# Designing a nanobody against DnaA

DnaA is the protein that initiates chromosome replication in bacteria. The target here was a sequence from the DnaA of Rhizobium sp. YS-1r, possibly a single domain, and the binder was a 126-residue nanobody.

Target sequence: MHASDHRAELAEHCAYQAVQTVFGWLSIEQMRKPLRKHKDAQLARQIAIRIMAEELAVDQRQVSRMQKRQRTNIHFALQTVNERLEDSVFRAAYERMAADARTAYARAMREAA

Starting nanobody: QVQLQESGGGLVQAGGSLRLSCAASGNIPVLLRVGWYRQAPGKERELVASILLGVIINYADSVKGRFTISRDNAKNTVYLQMNSLKPEDTAVYYCAANSNPGLLRYYPGEEAYDYWGQGTQVTVSS

Structure prediction before any mutation:
């Protein structure tokens, strides 16, 4: 496994764990593979995708591979979260999750070094 | 420290409407989920409606299509518009809010909320 794959897998883990602190009734698996009718799990996944791509700097093509989704689906998720960030409550919650993910990721990267 | 104050309850005839307000005041943290609960005499308190992150809305089946939860962030206020009221809607209505993400795992249970209002009476006459 390449070092960049380990970094991306770590980033994914940190992103979903951070999102779960707010979506605490959902399992990681439910958020990674949400059923179409489960809007809360779909939103949780979209937030995790944005955190991976925008906060933890995982390349979108790699996010696409890890999420097993086409690039257009990743772009749609990013656009959807960007629009929701116009709401102040959503923004505050997103920033909390993003900060948690960044902190966990930085700590884990230091420990791996 | 946040205080929640409900208002807008009262007596109304069946088929009528009321709008409840839940105003937050004090040192207001980010309120991740806000919910309306109700308790009729002799019954357990039940979830009526909730809004998570301003986006995910849930309603009890008994009120779906008749009640609407909404939010005004500028006023730190959450509303419950209650239309087509029935005598069965008679209850004390409570506002509840969460600011601690760790508690959200208990949703829809009452343990998911760290702040509660005092309640407002809604009485629907036949």
């Amino acid at each position: 496994m390449h070092a960049s794959d380990h970094r991306a897998e770590l980033a994914e883990h940190c992103a979903y764990q951070a999102v779960q602190t707010v979506f605490g009734w959902l399992s990681i698996e439910q958020m990674r593979k949400p059923l179409r009718k489960h809007k809360d799990a779909q939103l949780a996944r979209q937030i995790a995708i944005r955190i991976m791509a925008e906060e933890l700097a995982v390349d979108q093509r790699q996010v696409s591979r890890m999420q097993k989704r086409q690039r257009t689906n990743i772009h749609f998720a990013l656009q959807t979260v960007n629009e929701r960030l116009e709401d102040s409550v959503f923004r505050a919650a997103y920033e909390r999750m993003a900060a948690d993910a960044r902190t966990a990721y930085a700590r884990a990267m230091r420990e791996a070094a | 420290q946040v205080q929640l104050q409900e208002s807008g309850g009262g007596l109304v005839q069946a088929g009528g409407s009321l709008r409840l307000s839940c105003a937050a005041s004090g040192n207001i943290p980010v309120l991740l989920r806000v919910g309306w609960y109700r308790q009729a005499p002799g019954k357990e308190r039940e979830l009526v409606a909730s809004i998570l992150l301003g986006v995910i809305i849930n309603y009890a089946d008994s009120v779906k299509g008749r009640f609407t939860i909404s939010r005004d962030n500028a006023k730190n206020t959450v509303y419950l518009q209650m239309n087509s009221l029935k005598p069965e809607d008679t209850a004390v209505y409570y506002c509840a809010a969460n600011s601690n993400p760790g508690l959200l795992r208990y949703y829809p249970g009452e343990e998911a909320y760290d702040y509660w209002g005092q309640g407002t009476q809604v009485t629907v006459s036949s």

The site combined a hydrophobic patch (target V22, F23, W25, L43, V89, F90, A92 and A93) with polar neighbors such as D40, D87, S88 and R96. The nanobody met it with all three CDR loops and with framework residues R71 and N73. Numbering runs sequentially along each chain and follows no antibody scheme.

All complexes were modeled, so every structure and binding outcome is a prediction, not a measurement. Each design changed the best nanobody so far, called the reference, and was compared with it.

## 1. R33→N, L52→A, G102→V

The calculation strongly disfavored R33→N, L52→A and G102→V together, and the starting nanobody remained the reference. L52 in CDR2 had rested against target F23 and W25, while R33 only grazed target W25 and G102 grazed target T21. The variant could not be placed reliably. Alanine would cover less of those aromatic rings, but any of the changes could have been responsible.

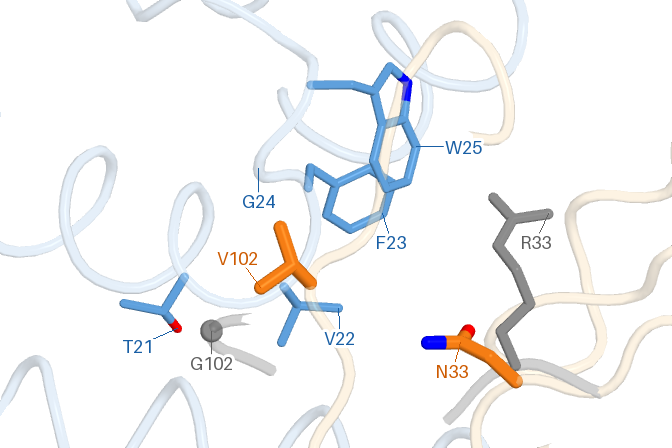
G102→V and R33→N laid onto the earlier pose near target T21, F23 and W25, with old side chains gray, new ones orange and target residues blue. Each close-up shows one of several predicted models, with close polar atoms joined by dashes; a bond that most other predictions lack is treated as absent in the text.

## 2. V30→T, L53→I

For V30→T in CDR1 and L53→I in CDR2, the predicted effect was negative. Threonine kept valine's contact with target A92. L53 had lain against target V22, F23, F90 and A93; isoleucine retained all but V22, which binder P101 also lost. Branching nearer the backbone may have fitted this patch less well, although the added polarity at 30 could also have mattered.

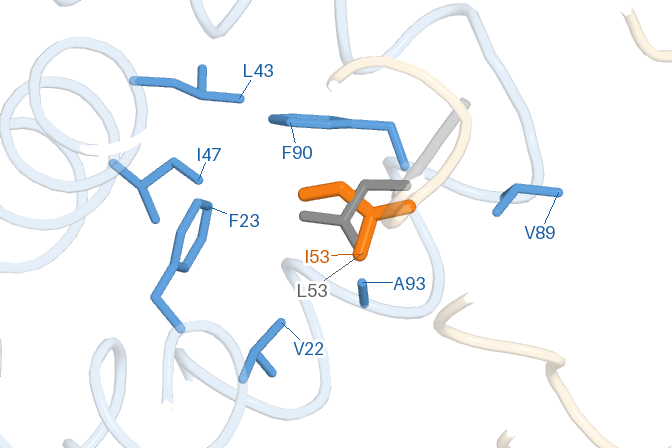
L53→I among target V22, F23, F90 and A93.

## 3. N100→D

N100→D left the prediction essentially unchanged and was not kept. Neither side chain at this CDR3 position made lasting contact with the target, so the new negative charge apparently had little to gain or disturb.

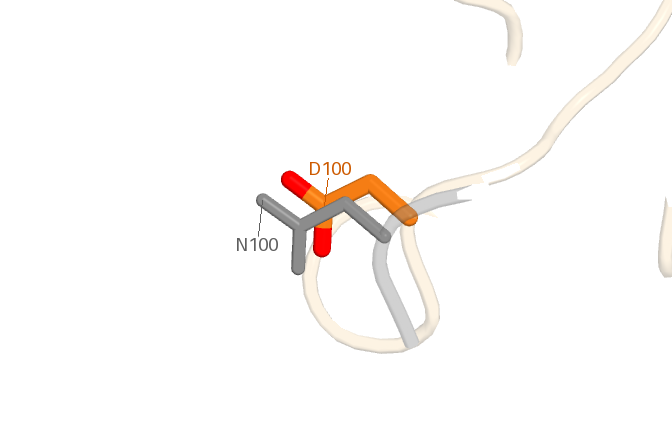
N100→D, with no target residue close enough to draw.

## 4. L32→Y, L52→V

L32→Y with L52→V was disfavored by the calculation. Tyrosine in CDR1 touched target A93, as leucine had. The shorter valine at 52 still reached target W25 but no longer F23, and binder R71 lost its salt bridge to target D87. The larger ring thus found no new partner while contacts disappeared elsewhere.

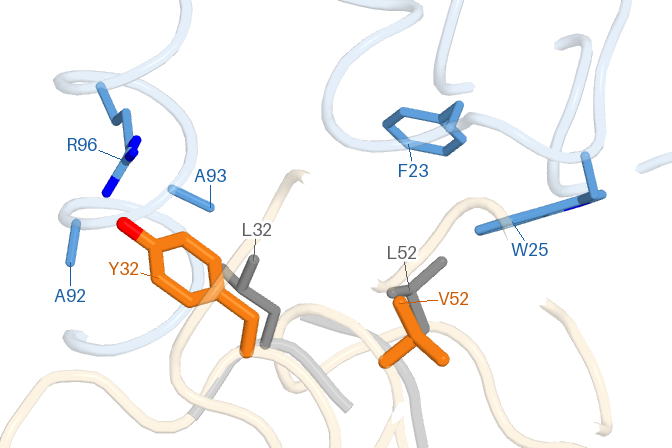
L52→V and L32→Y near target F23, W25 and A93.

## 5. L53→E

On its own, L53→E had a large negative predicted effect. Leucine had sat among target V22, F23, F90 and A93, whereas the glutamate variant had no dependable binding pose. The likely reason was the cost of taking a carboxylate out of water and surrounding it with nonpolar side chains.

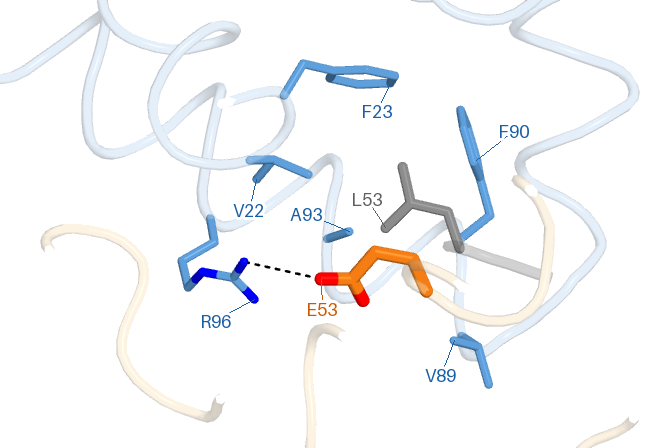
L53→E beside target V22, F23, F90 and A93.

## 6. V55→G

The calculation was indifferent to V55→G, and the reference stood. Valine in CDR2 had touched target F90, while glycine held no persistent contact. The nanobody also adopted a different pose, so the tie did not show that valine was dispensable in the original arrangement.

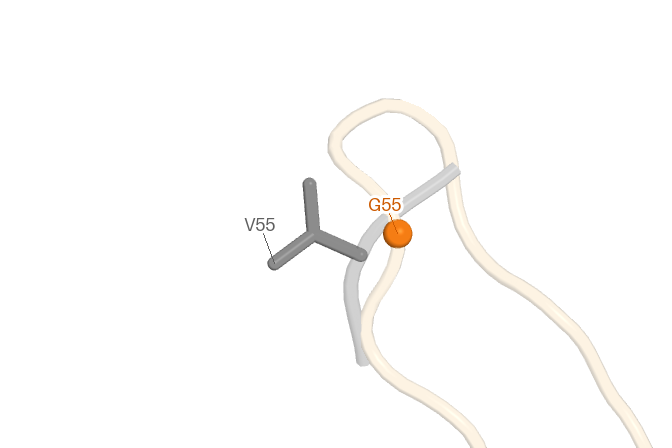
V55→G with the old binder laid onto the new pose and no target residue near enough to draw.

## 7. L32→D, L53→M, L104→F

The predicted effect of L32→D, L53→M and L104→F was strongly negative. All three leucines had made hydrophobic contacts: L32 with target A93, L53 with the patch around target F23, and L104 in CDR3 with target V22. No trustworthy pose emerged for the variant. A charge beside A93 and altered shapes at the other positions were all plausible costs.

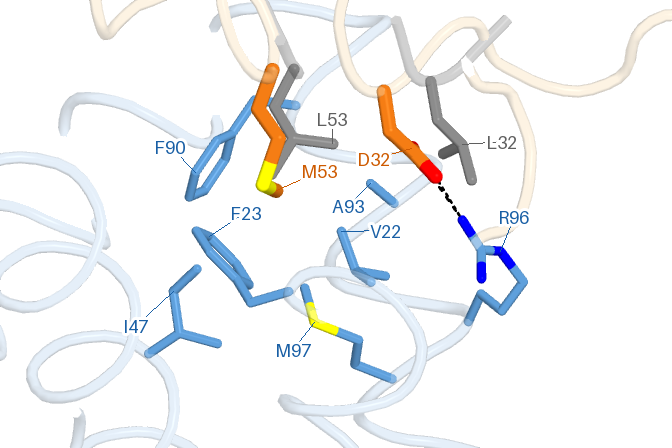
L53→M and L32→D near target V22, F23, F90 and A93.

## 8. V30→W, I56→H, R105→W

Combining V30→W, I56→H and R105→W was heavily disfavored by the calculation. V30 had touched target A92, I56 in CDR2 had met target D40 and L43, and R105 in CDR3 had lain against target G24. The variant's placement was uncertain. The new rings may have crowded the interface, but their effects could not be separated.

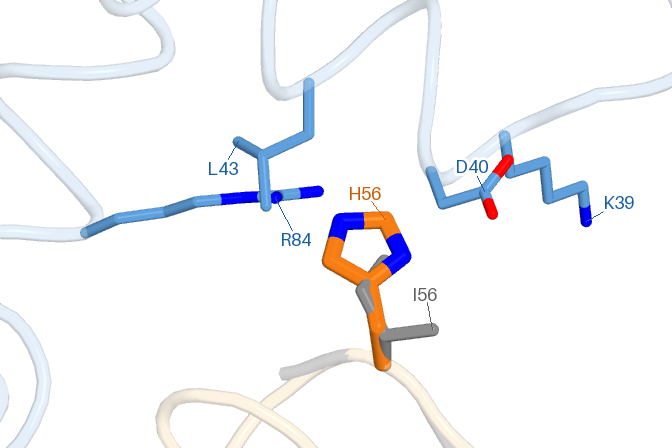
I56→H near target K39, D40, L43 and R84.

## 9. L32→F, G109→S

The calculation favored L32→F with G109→S, and this design became the reference. Where leucine had touched only target A93, phenylalanine also reached V22 and R96. A flat ring suits both small hydrophobic groups and the face of an arginine. Position 109 in CDR3 had no stable target contact before or after, making F32 the likelier contributor, though it was not tested alone. The gain came even though binder L53 lost target A93 and binder R71 lost target V89.

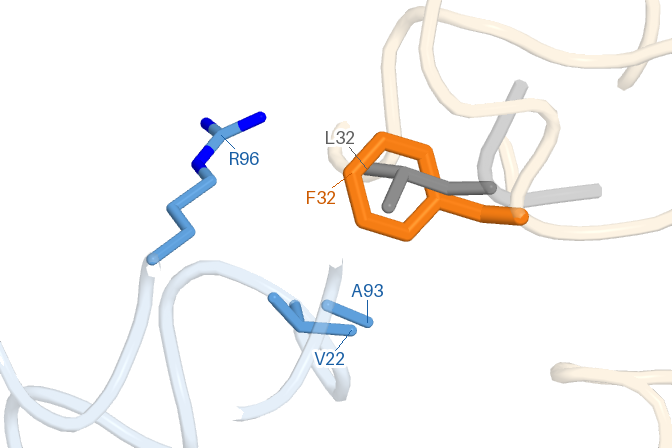
L32→F against target V22, A93 and R96.

## 10. L52→N, L53→M, L104→M

L52→N, L53→M and L104→M produced a large negative effect in the prediction. Asparagine kept target W25 but lost F23. Methionine at 53 added target F90 and A93 to leucine's V22 and F23, and position 104 moved from target W25 to V22. Binder I56 lost target K39, and binder N73 lost its hydrogen bond to target S88. The broader reach at 53 evidently did not compensate, perhaps because a polar amide now faced an aromatic surface.

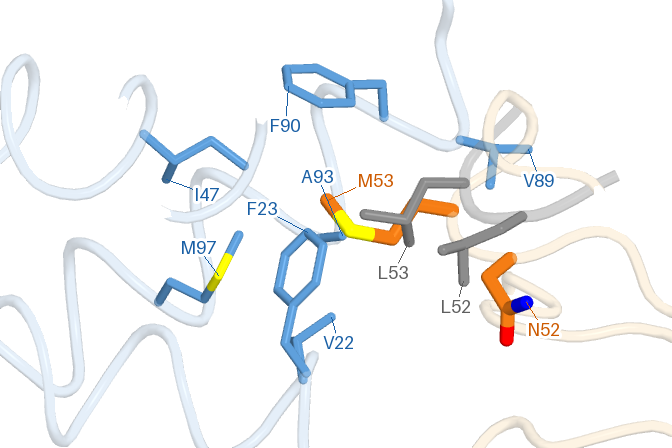
L53→M and L52→N near target V22, F23, F90 and A93.

## 11. G54→S, G102→Q, A112→G

For G54→S, G102→Q and A112→G, the predicted effect was positive, and all three entered the reference. G54 in CDR2 had only brushed target V89; serine formed a hydrogen bond with target D87, whose carboxylate is a natural partner for a hydroxyl. Positions 102 and 112 in CDR3 made no lasting contact in either form. The new bond was the most visible explanation, though unproven, and it came as binder R71 lost its salt bridge to D87 and binder L53 lost target V22.

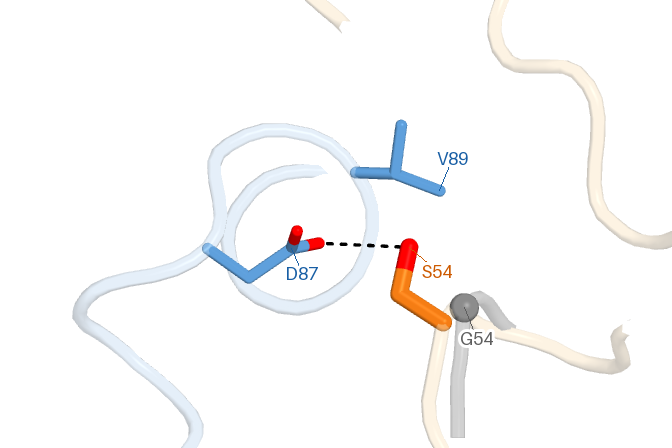
G54→S beside target D87 and V89.

## 12. V30→F, V55→I

V30→F with V55→I was strongly disfavored by the calculation. Phenylalanine added target V89 and A93 to valine's A92, and isoleucine kept the contacts that V55 now made with target L43, R84 and F90. Binder S54 gained target V89, but binder F32 lost target A93 and binder P101 lost target V22. The ring at 30 may have competed with F32 for space, an example of added contacts without a better predicted fit.

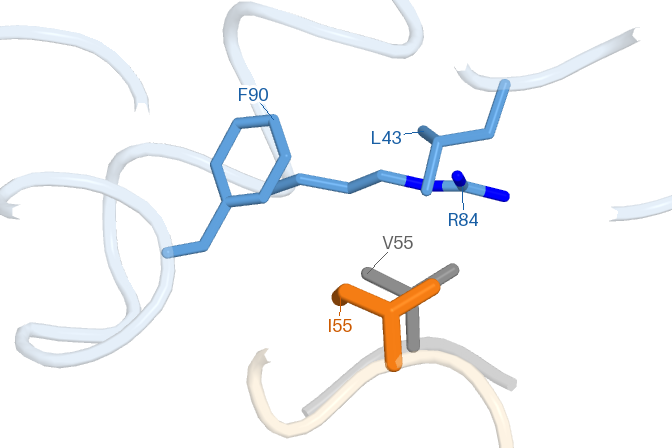
V55→I against target L43, R84 and F90.

## 13. L31→I

The predicted effect of L31→I was neutral, so leucine stayed. Both isomers at this CDR1 position only skimmed target V89, and neighboring binder V30 gained target A93. A similarly sized side chain seemed acceptable at this edge of the interface.

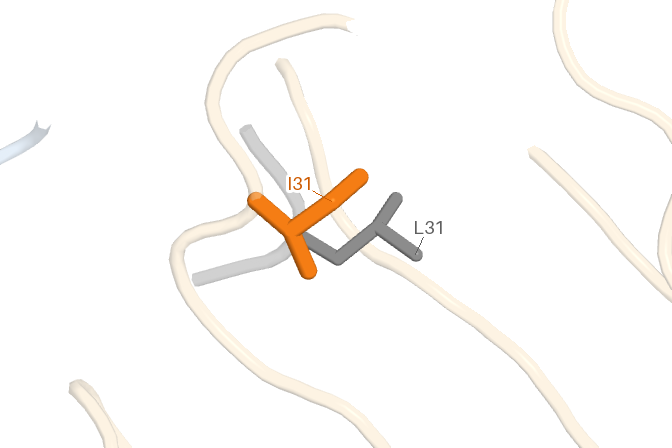
L31→I, with no target residue within drawing distance.

## 14. L31→Y

L31→Y was disfavored by the calculation. Tyrosine, like leucine, made only glancing contact with target V89, so the contacts did not explain the result. The larger ring may have sat less comfortably within CDR1 itself.

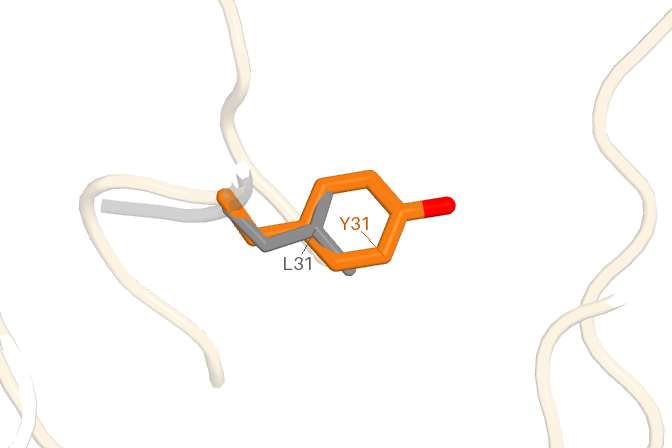
L31→Y, with no target residue near enough to show.

## 15. L31→F, L53→E, V55→F

Together, L31→F, L53→E and V55→F had a strongly negative predicted effect. In the reference, L31 grazed target V89, L53 touched target F23, and V55 lay against target L43, R84 and F90. The variant yielded no reliable pose. Glutamate at 53 had been very costly alone in design 5, so this result said little about either phenylalanine.

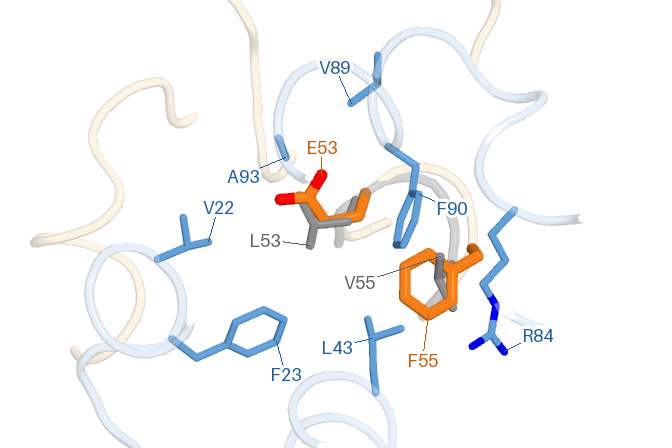
V55→F and L53→E laid onto the earlier pose near target F23, L43, R84 and F90.

## 16. V30→G, F32→L, D114→N

The calculation neither favored nor disfavored V30→G, F32→L and D114→N, and the reference was retained. Position 30 gave up target A92, and position 32 gave up target V22, A93 and R96; each now merely brushed target V89. Position 114 in CDR3 remained without a stable contact. Binder P101 lost target V22, while binder Y107 gained target W25. That CDR3 contact may have offset the losses, and the tie suggested that F32 was not essential in every setting.

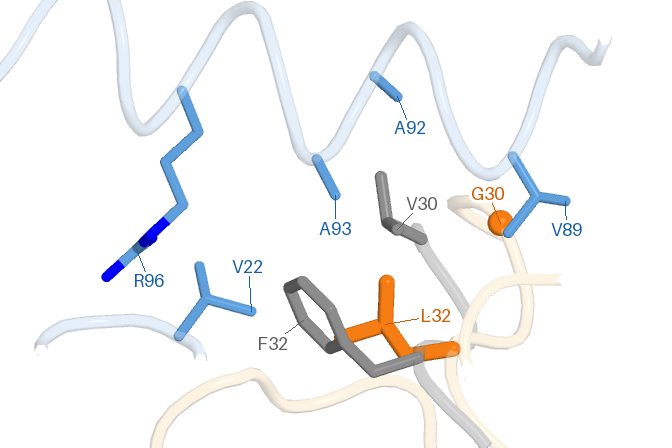
F32→L and V30→G near target V22, V89, A92, A93 and R96.

## 17. L31→F, F32→E, L53→I

The predicted effect was negative for L31→F, F32→E and L53→I. Position 31 still only grazed target V89. Glutamate at 32 formed a salt bridge with target R96, kept A93 and exchanged V22 for V89. Isoleucine at 53 added target V22, F90 and A93 to F23.

Other contacts shifted too: binder V30 moved from target A92 to V89, I56 moved from target K39 to F23, Y107 gained target W25, and P101 lost target V22. The salt bridge may not have repaid the cost of a charge beside hydrophobic residues, although the other changes could share the blame.

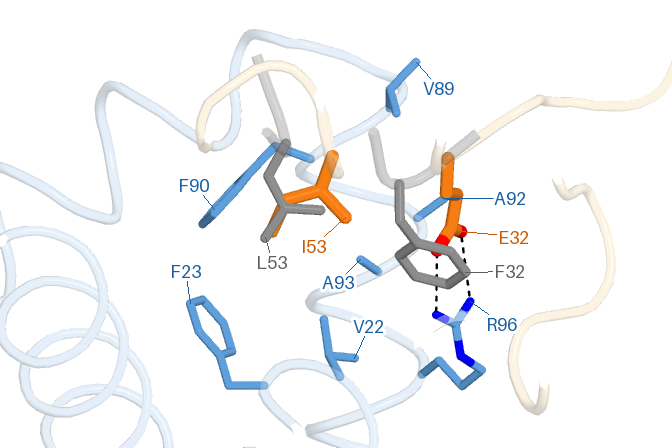
L53→I and F32→E near target F23, F90, A93 and R96.

## 18. N98→V

N98→V was favored by the calculation and was carried into the reference. Neither residue at this CDR3 position held a lasting target contact, so the contacts offered no explanation. Valine may have helped indirectly by supporting the base of the loop.

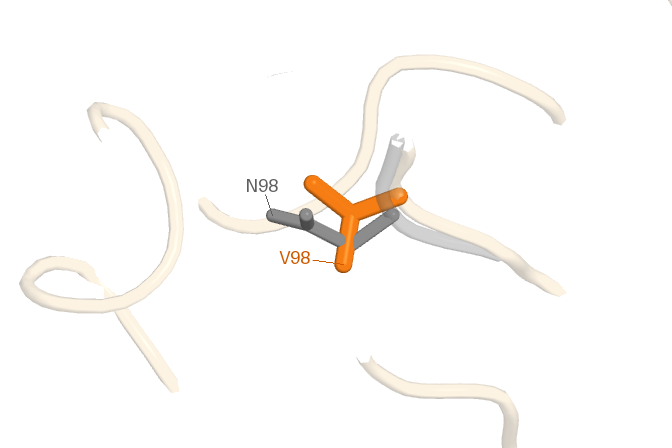
N98→V, with no target residue close enough to appear.

## 19. F32→M, L53→Y, S54→Y

The calculation weighed heavily against F32→M, L53→Y and S54→Y. These changes replaced the ring lying against target V22, A93 and R96, the leucine touching target F23, and the serine bonded to target D87. No credible pose was obtained. Adjacent tyrosines may have been too bulky for CDR2 at this site.

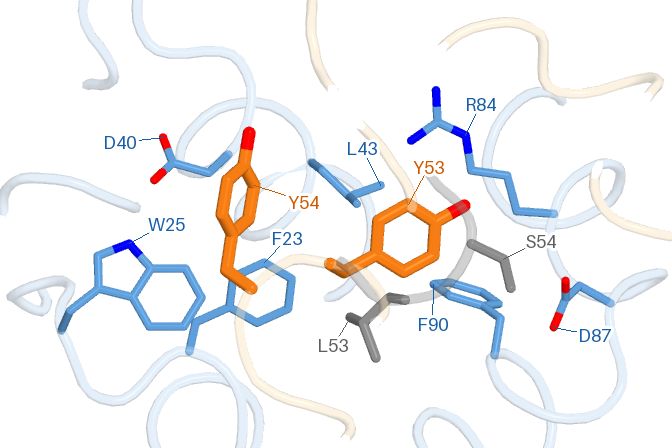
L53→Y and S54→Y near target F23, W25, D87 and F90.

## What this target wants from a binder

Design 18 was the best overall, carrying L32→F, G54→S, N98→V, G102→Q, G109→S and A112→G. The calculation favored it strongly over the start, and its interface was predicted with confidence.

Final nanobody: QVQLQESGGGLVQAGGSLRLSCAASGNIPVLFRVGWYRQAPGKERELVASILLSVIINYADSVKGRFTISRDNAKNTVYLQMNSLKPEDTAVYYCAAVSNPQLLRYYPSEEGYDYWGQGTQVTVSS

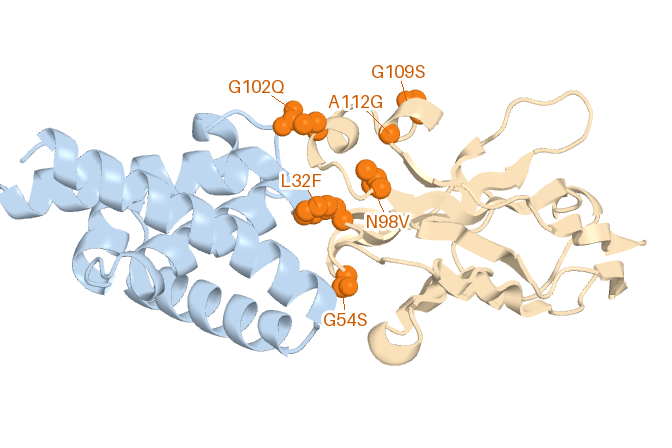
The whole final complex, with the target pale blue, the binder pale orange and side chains that differ from the start shown as orange spheres.

The predictions favored a mostly hydrophobic binding surface. In CDR2, that meant leucines at 52 and 53 against target W25 and F23, V55 against target L43, R84 and F90, and I56 against target K39, D40 and L43. Every design replacing either leucine was disfavored, though only L53→E was tested alone. In CDR1, the best design used a small V30 beside target A92 and F32 across target V22, A93 and R96, although glycine and leucine there had tied in one combination. In CDR3, P101 met target R96 and L104 covered target V22 and W25.

The favored polar contacts came from small hydrogen-bonding side chains: binder S54 to target D87, and framework N73 to target D87 and S88, with binder R71 resting against target V89. Valine was also preferred at binder position 98, despite having no lasting target contact.

The predictions argued most directly against glutamate at binder position 53 and tyrosine at 31. With less certainty, since the changes came in groups, they also discouraged large rings at 30, acids at 32, smaller or polar residues at 52, and added bulk at 53 through 55.